Variants of an antibody Fv against a Sulfolobaceae PIN domain-containing protein

The target is a PIN domain-containing protein from Sulfolobaceae: MEKKLLDHSELMVDTSLLLPFLGIKVRGVDENLLEGKNVYYPSLMLVELIAVVIKEARKLGLGLIPQDAIKGLSYINHTVNLVPMEELDLNLVYDIISKGWNDIFDAILYSSHNFTKIPLVTLDRAFYEFLKANRFDTSGIILITR

The starting Fv, numbered sequentially along each chain, is: VH: QVQLQESGPGLVKPSETLSLTCTVSGFDMDLYFHHWVRQAPGKGLEWLGVIWSSGSTNYNTPFTSRLTISVDTSKNQFSLKLSSVTAADTAVYYCARAHQGAFDHWGQGTLVTVSS VL: EIVLTQSPDFQSVTPKEKVTITCRASQSVVWALHWYQQKPDQSPKLLIKHRSTLESGIPSRFSGSGSGTDFTLTINSLEAEDAATYYCQQNRGSQYTFGQGTKLEIK

The predicted pose of the binder on its target:
Amino acid sequence: MEKKLLDHSELMVDTSLLLPFLGIKVRGVDENLLEGKNVYYPSLMLVELIAVVIKEARKLGLGLIPQDAIKGLSYINHTVNLVPMEELDLNLVYDIISKGWNDIFDAILYSSHNFTKIPLVTLDRAFYEFLKANRFDTSGIILITR
Amino acid sequence: QVQLQESGPGLVKPSETLSLTCTVSGFDMDLYFHHWVRQAPGKGLEWLGVIWSSGSTNYNTPFTSRLTISVDTSKNQFSLKLSSVTAADTAVYYCARAHQGAFDHWGQGTLVTVSS
Amino acid sequence: EIVLTQSPDFQSVTPKEKVTITCRASQSVVWALHWYQQKPDQSPKLLIKHRSTLESGIPSRFSGSGSGTDFTLTINSLEAEDAATYYCQQNRGSQYTFGQGTKLEIK
């Protein structure tokens, strides 16, 4: 698992890989996985991080967002390289959706990976297999198994 | 108010170790990356390295054998050690904070002269 | 390593003129290009981040443009206080680099 990442100094990550910074545990992801890496994430997907934090807080019945989540969001905003919206390939996003993948955030993530050529780390085997079956380039995708 | 301030000896003998400390205030060090940059007299800016809040570092390639950057968040400080110095290491040394790769705040700089 | 080459190295300019400074990267930095102003005996000051975003408190006569490998800093209607050395800087790779600098002087 970690061996696949040793040779990469730059990584684009899916939302699940950022959740531990917000105090949200994810099976198979520890907080040290991205240590020392130059991390990339689409700026448009910040709203997904916020949505996950709010959903988790509502699930737990909290009166306020935990300070660790607020600090984690601030850390991500200051340290992660946020791929600008101007670099979005909307036709590629549409191609993925039109071929039957319903999650627009996954499509945005792949589009950002494709544009930047930065290796994409993901836990989402279903999305990886979908891309492969529909002949999208998956050579730069690092699938982490749980 | 965000502030960064370099401190340390202004004169270092050749072959010895240059040692500097950056003291920060007005922000949480754990939320940013911290950098050292230097500028030889009359020359351009040269990036030396960065430290993550975890203590992980990345150094400019020519300096990897001589440079150590460290952080002590309990003291609001991070530091620089450059070993085996020569006259070529005479420069103004800056500490800087990065926001998404841009240096938005700098210390005032401290001149370190390498001379016997 | 990504090398940044600025042009010109030096320019003598008249107040009120439009000034352009270029920065060319040896490899694409996509959007990860920033501009600084440094006056004598002062620390560098961030002007423009991420190719075109004006930093808070910087006069609107400064603007940035470009993409990939070719970037431009523009000063519309130069003022006397703009006499300084200007640097570009990138953070695309693991090695941060600066351009060699462009010195502007007032005629």

All structures and effects on binding are computed with a model, not measured.

The first mutant changes VH Gln100 to Tyr and VL Gly93 to Asn, and scores far below its parent, the starting design. In CDR-H3, Gln100 hydrogen bonds with target Asn77 and the His78 backbone and rests against Leu82, while Gly93 in CDR-L3 only grazes the target. The mutant cannot be placed reliably, and the effects of the two edits cannot be separated.

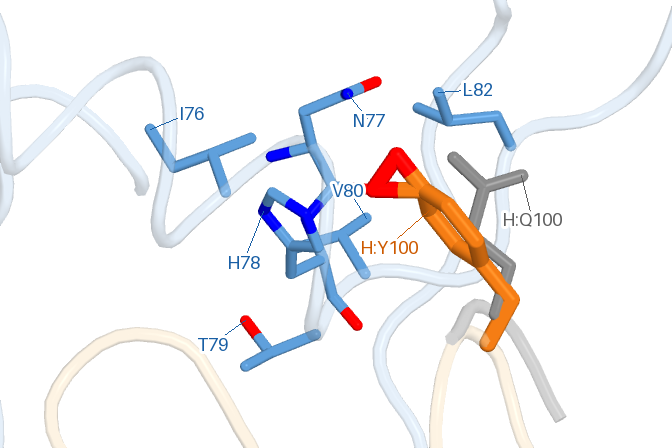
VH Gln100 to Tyr near target Asn77, His78 and Leu82, with the old side chain gray, the new one orange and target residues blue. The close-ups each come from a single predicted structure, whose polar contacts are dashed; only those that persist from model to model count as bonds in the text.

VH Tyr32 to His, in CDR-H1, is predicted to weaken binding greatly. The tyrosine lies against target His78, a helix residue, and hydrogen bonds to it. A smaller, more polar ring may cover that residue poorly, although the modelled complex is too uncertain to show this.

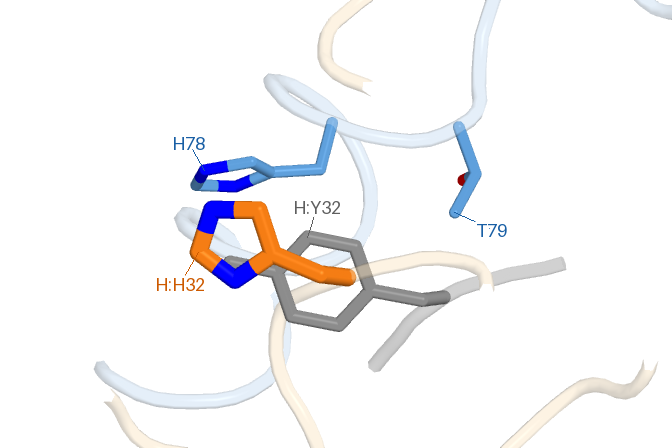
VH Tyr32 to His beside target His78 and Thr79.

Combining VH Ser56 to Asp with VH Ala98 to Gly is strongly disfavored by the calculation. Ser56 in CDR-H2 hydrogen bonds to target Glu35, whereas Ala98 in CDR-H3 has little contact. No dependable structure emerges, but aspartate could repel the glutamate and glycine could loosen its own loop.

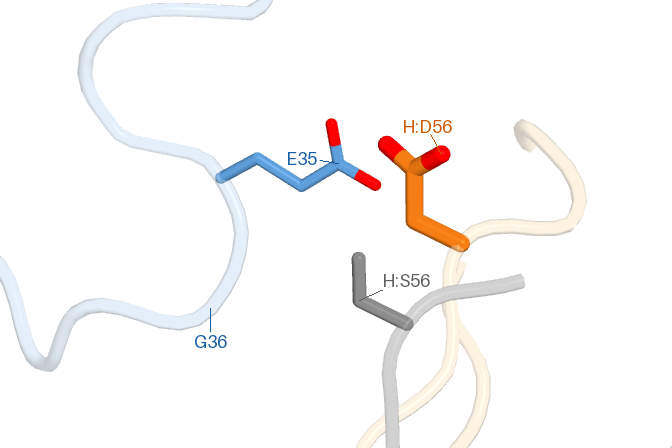
VH Ser56 to Asp beside target Glu35 and Gly36.

VH Gln100 to Leu underperforms the parent by a wide margin in silico. Its binding geometry is unresolved, but leucine lacks the amide that glutamine offers to target Asn77. This single edit suggests that the position needs polar bonding as well as bulk.

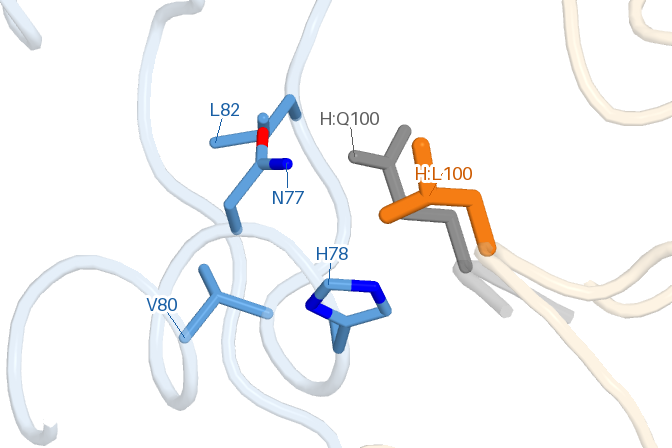
VH Gln100 to Leu with target Asn77, His78, Val80 and Leu82.

Changing VL Arg92 to Gly, in CDR-L3, is predicted to weaken binding sharply. Arg92 forms a salt bridge with target Glu10 and hydrogen bonds with target Tyr40 and Thr116. The mutant has no trustworthy placement; lost charge, lost bulk and a more flexible backbone are all plausible causes.

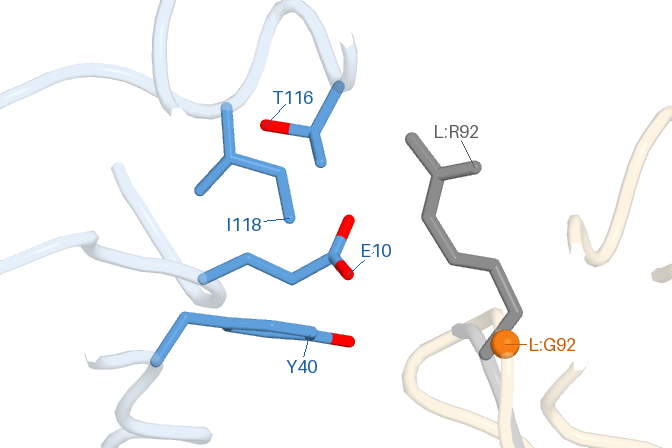
VL Arg92 to Gly, laid onto the parent's pose, with target Glu10, Tyr40, Thr116 and Ile118.

A mutant with VH Asp30 to Thr and VH Ser56 to Thr scores far above the parent, and both edits are carried forward. Thr30 in CDR-H1 only brushes target Tyr75, as aspartate does, and Thr56 retains serine's hydrogen bond and packing with target Glu35. Elsewhere, VL Asn91 gains a backbone hydrogen bond to target Asn38, and VL Val30 loses contact with target Glu87. These small shifts do not explain so large a gain, and neither edit can be credited alone.

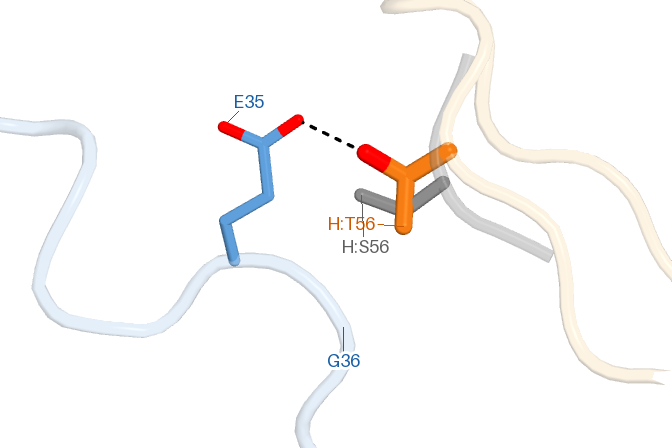
VH Ser56 to Thr beside target Glu35 and Gly36.

VL Arg51 to His, in CDR-L2, underperforms this new parent in silico. Arginine makes a salt bridge with Glu87 on a target helix, which the shorter, mostly neutral histidine hardly reaches. Backbone hydrogen bonds also shift in CDR-L3, but the missing charge pair is the likelier cause.

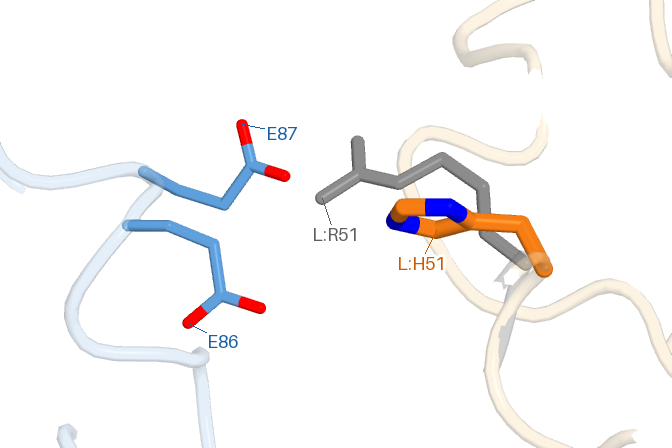
VL Arg51 to His facing target Glu86 and Glu87.

VH Phe33 to Leu is favored by the calculation and becomes part of the parent. Both side chains sit against target Thr79, so the contacts do not account for the difference. The smaller leucine may simply fit better between CDR-H1 and the target helix.

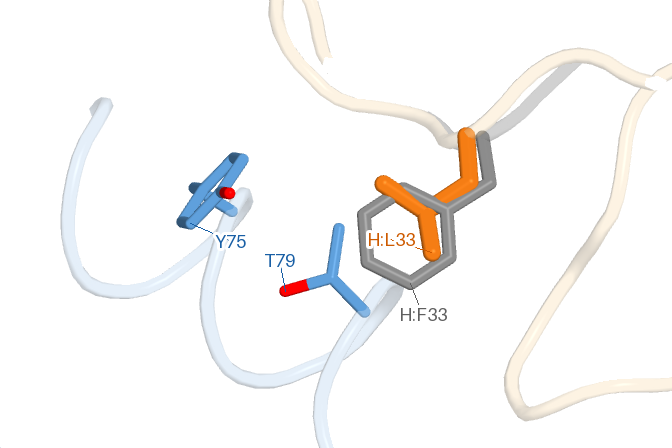
VH Phe33 to Leu with target Tyr75 and Thr79.

In the same loop, VH Leu31 to Tyr scores below the parent. Leucine lies across target Lys71 and Tyr75. Tyrosine keeps the Lys71 contact but trades Tyr75 for Ser74, and the salt bridge from VH Asp28 to target Lys71 disappears. The larger ring appears to disturb both packing and charge pairing along this helix.

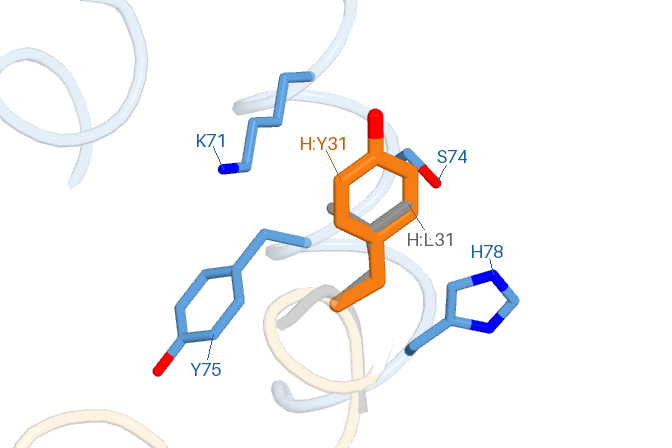
VH Leu31 to Tyr with target Lys71, Ser74, Tyr75 and His78.

VL Arg51 to Lys leaves predicted binding about the same, and the parent keeps arginine. Lysine preserves the salt bridge with target Glu87. Together with the histidine mutant, this suggests that the position calls for a positive charge on a long side chain.

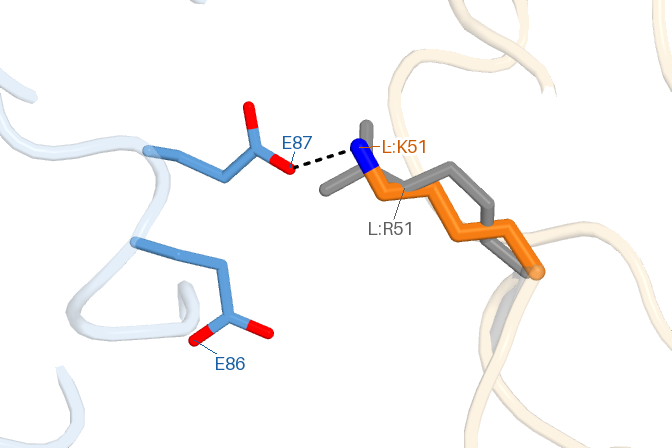
VL Arg51 to Lys facing target Glu86 and Glu87.

VL Gly93 to Phe is predicted to strengthen binding and is carried forward. In the parent, the glycine backbone hydrogen bonds to target Glu10 and Asn38; phenylalanine keeps only the Glu10 bond. VL Ser94 gains hydrogen bonds to target Ser9, and VL Arg92 now leans on target Tyr40. In exchange, VL Trp31 leaves target Leu82, and VL Asn91 and Arg92 lose hydrogen bonds to target Asn38 and Thr116, respectively. The benefit may therefore come from a repositioned CDR-L3 more than from the ring itself.

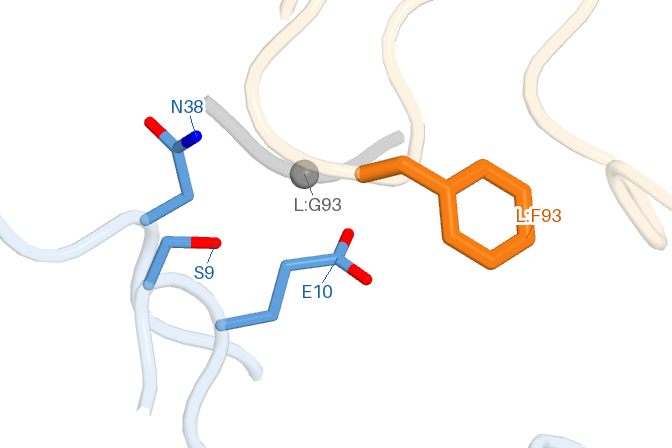
VL Gly93 to Phe near target Ser9, Glu10 and Asn38.

The neighboring edit, VL Ser94 to Gly, scores about level with the parent and is not retained. Serine's hydrogen bonds to target Ser9 and Asn38 are lost, but the backbone of VL Phe93 picks up a bond to Ser9, which may compensate.

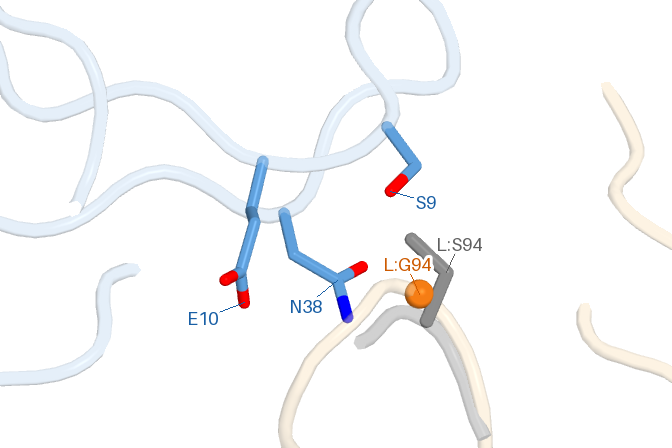
VL Ser94 to Gly near target Ser9, Glu10 and Asn38.

Pairing VH Thr56 to Ile with VH His99 to Gly is disfavored by the calculation. Isoleucine still touches target Glu35 but has no hydroxyl to bond with it, and VH Ser54 also loses its bond to that glutamate. In CDR-H3, glycine gives up histidine's packing against target Asn77 and His78 and its hydrogen bond to His78. Either edit, or both, could be responsible.

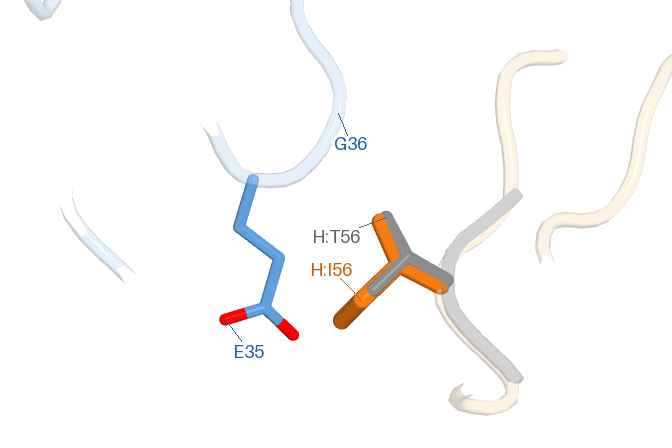
VH Thr56 to Ile beside target Glu35 and Gly36.

VH Tyr32 to Phe is neutral in silico, and tyrosine stays. Phenylalanine loses the hydrogen bond to target His78 but still packs against it. Given the histidine mutant at this position, the six-membered ring seems to matter more than the hydroxyl.

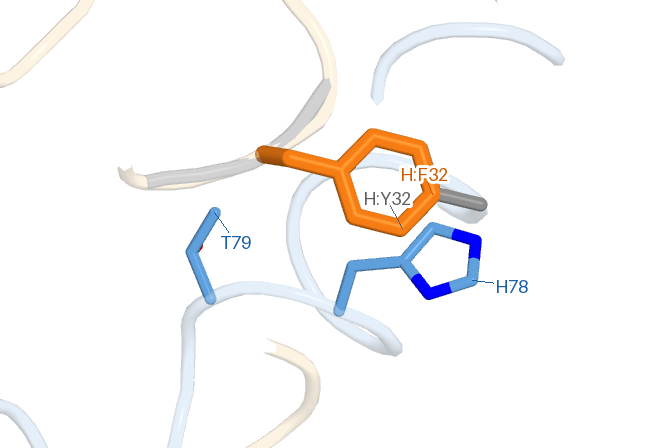
VH Tyr32 to Phe beside target His78 and Thr79.

With VH Tyr32 to Asp and VH Gln100 to Ile, the next mutant scores far below the parent. The edits remove the ring covering target His78 and the amide bonded to the target Asn77 backbone. The resulting complex is too uncertain to interpret, but the outcome agrees with the earlier mutants at both positions.

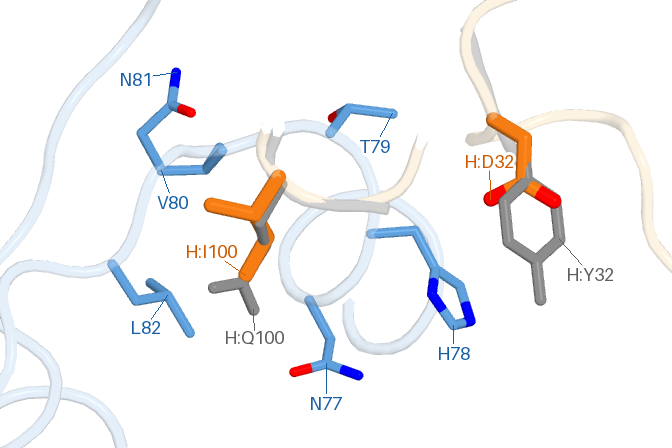
VH Gln100 to Ile and VH Tyr32 to Asp, laid onto the parent's pose, with target residues Asn77 through Leu82.

VH Thr56 to Ser together with VL Val30 to Gly makes little difference to predicted binding, and neither edit is kept. Serine engages target Glu35 as threonine does, while glycine in CDR-L1 gives up valine's contact with target Phe115. Unless the edits offset each other, that contact is dispensable and either hydroxyl residue serves at VH position 56.

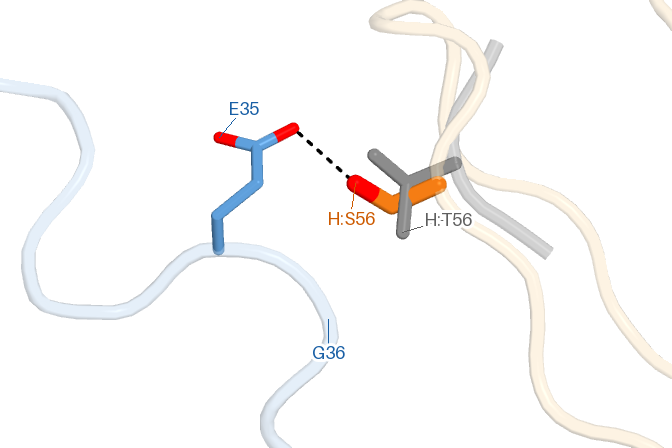
VH Thr56 to Ser beside target Glu35 and Gly36.

VL Tyr96 to Leu, in CDR-L3, performs on a par with the parent in silico and is not adopted. Tyrosine only skims target Asn38, and leucine makes no consistent contact. VL Arg92 loses its salt bridge to target Glu10 and its packing with Tyr40, and VL Phe93 loses its bond to Glu10. New backbone hydrogen bonds, from VL Asn91 and Arg92 to target Asn38 and from Arg92 to target Tyr40, may balance these losses.

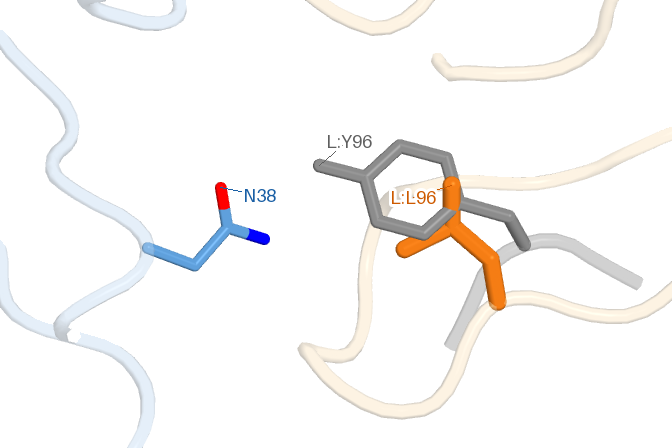
VL Tyr96 to Leu near target Asn38.

The best design overall carries VH Asp30 to Thr, VH Phe33 to Leu, VH Ser56 to Thr and VL Gly93 to Phe. It scores far above the starting Fv and has a confidently predicted interface. Its sequence is: VH: QVQLQESGPGLVKPSETLSLTCTVSGFDMTLYLHHWVRQAPGKGLEWLGVIWSSGTTNYNTPFTSRLTISVDTSKNQFSLKLSSVTAADTAVYYCARAHQGAFDHWGQGTLVTVSS VL: EIVLTQSPDFQSVTPKEKVTITCRASQSVVWALHWYQQKPDQSPKLLIKHRSTLESGIPSRFSGSGSGTDFTLTINSLEAEDAATYYCQQNRFSQYTFGQGTKLEIK

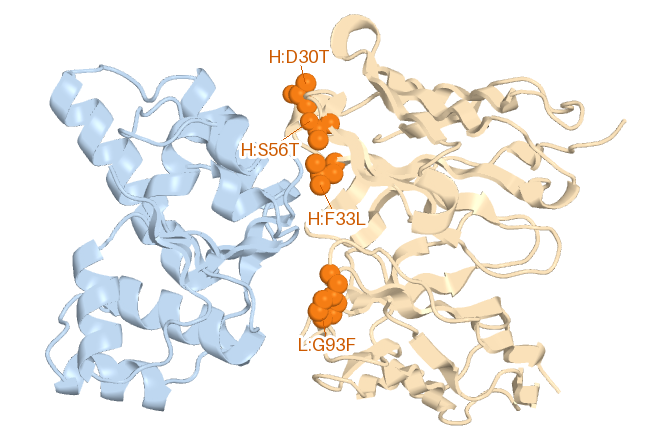
The final complex, with the target pale blue, the binder pale orange and the side chains that differ from the start as orange spheres.

The predictions favor a binder whose VH covers the target's helical stretch from Lys71 to Thr79. The most sensitive VH positions are 100, where glutamine bonds to target Asn77, and 32, where tyrosine or phenylalanine covers target His78. Leucine is preferred over the aromatic residues tested at VH positions 31 and 33, with VH Asp28 paired to target Lys71. At target Glu35, the calculation favors serine or threonine at VH position 56. VH Thr30 and His99 are also worth keeping, although edits at these two positions and at 56 are only tested in pairs.

In VL, the predictions favor arginine or lysine at position 51, opposite target Glu87, and Arg92 followed by Phe93 near target Glu10 and Tyr40. The Arg92 salt bridge itself appears replaceable, and VL positions 30, 94 and 96 tolerate the smaller residues tested. The changes to avoid, by these calculations, are a hydrophobic residue at VH position 100, histidine or aspartate at VH position 32, loss of the hydroxyl at VH position 56, loss of the charge at VL position 51 and glycine at VL position 92.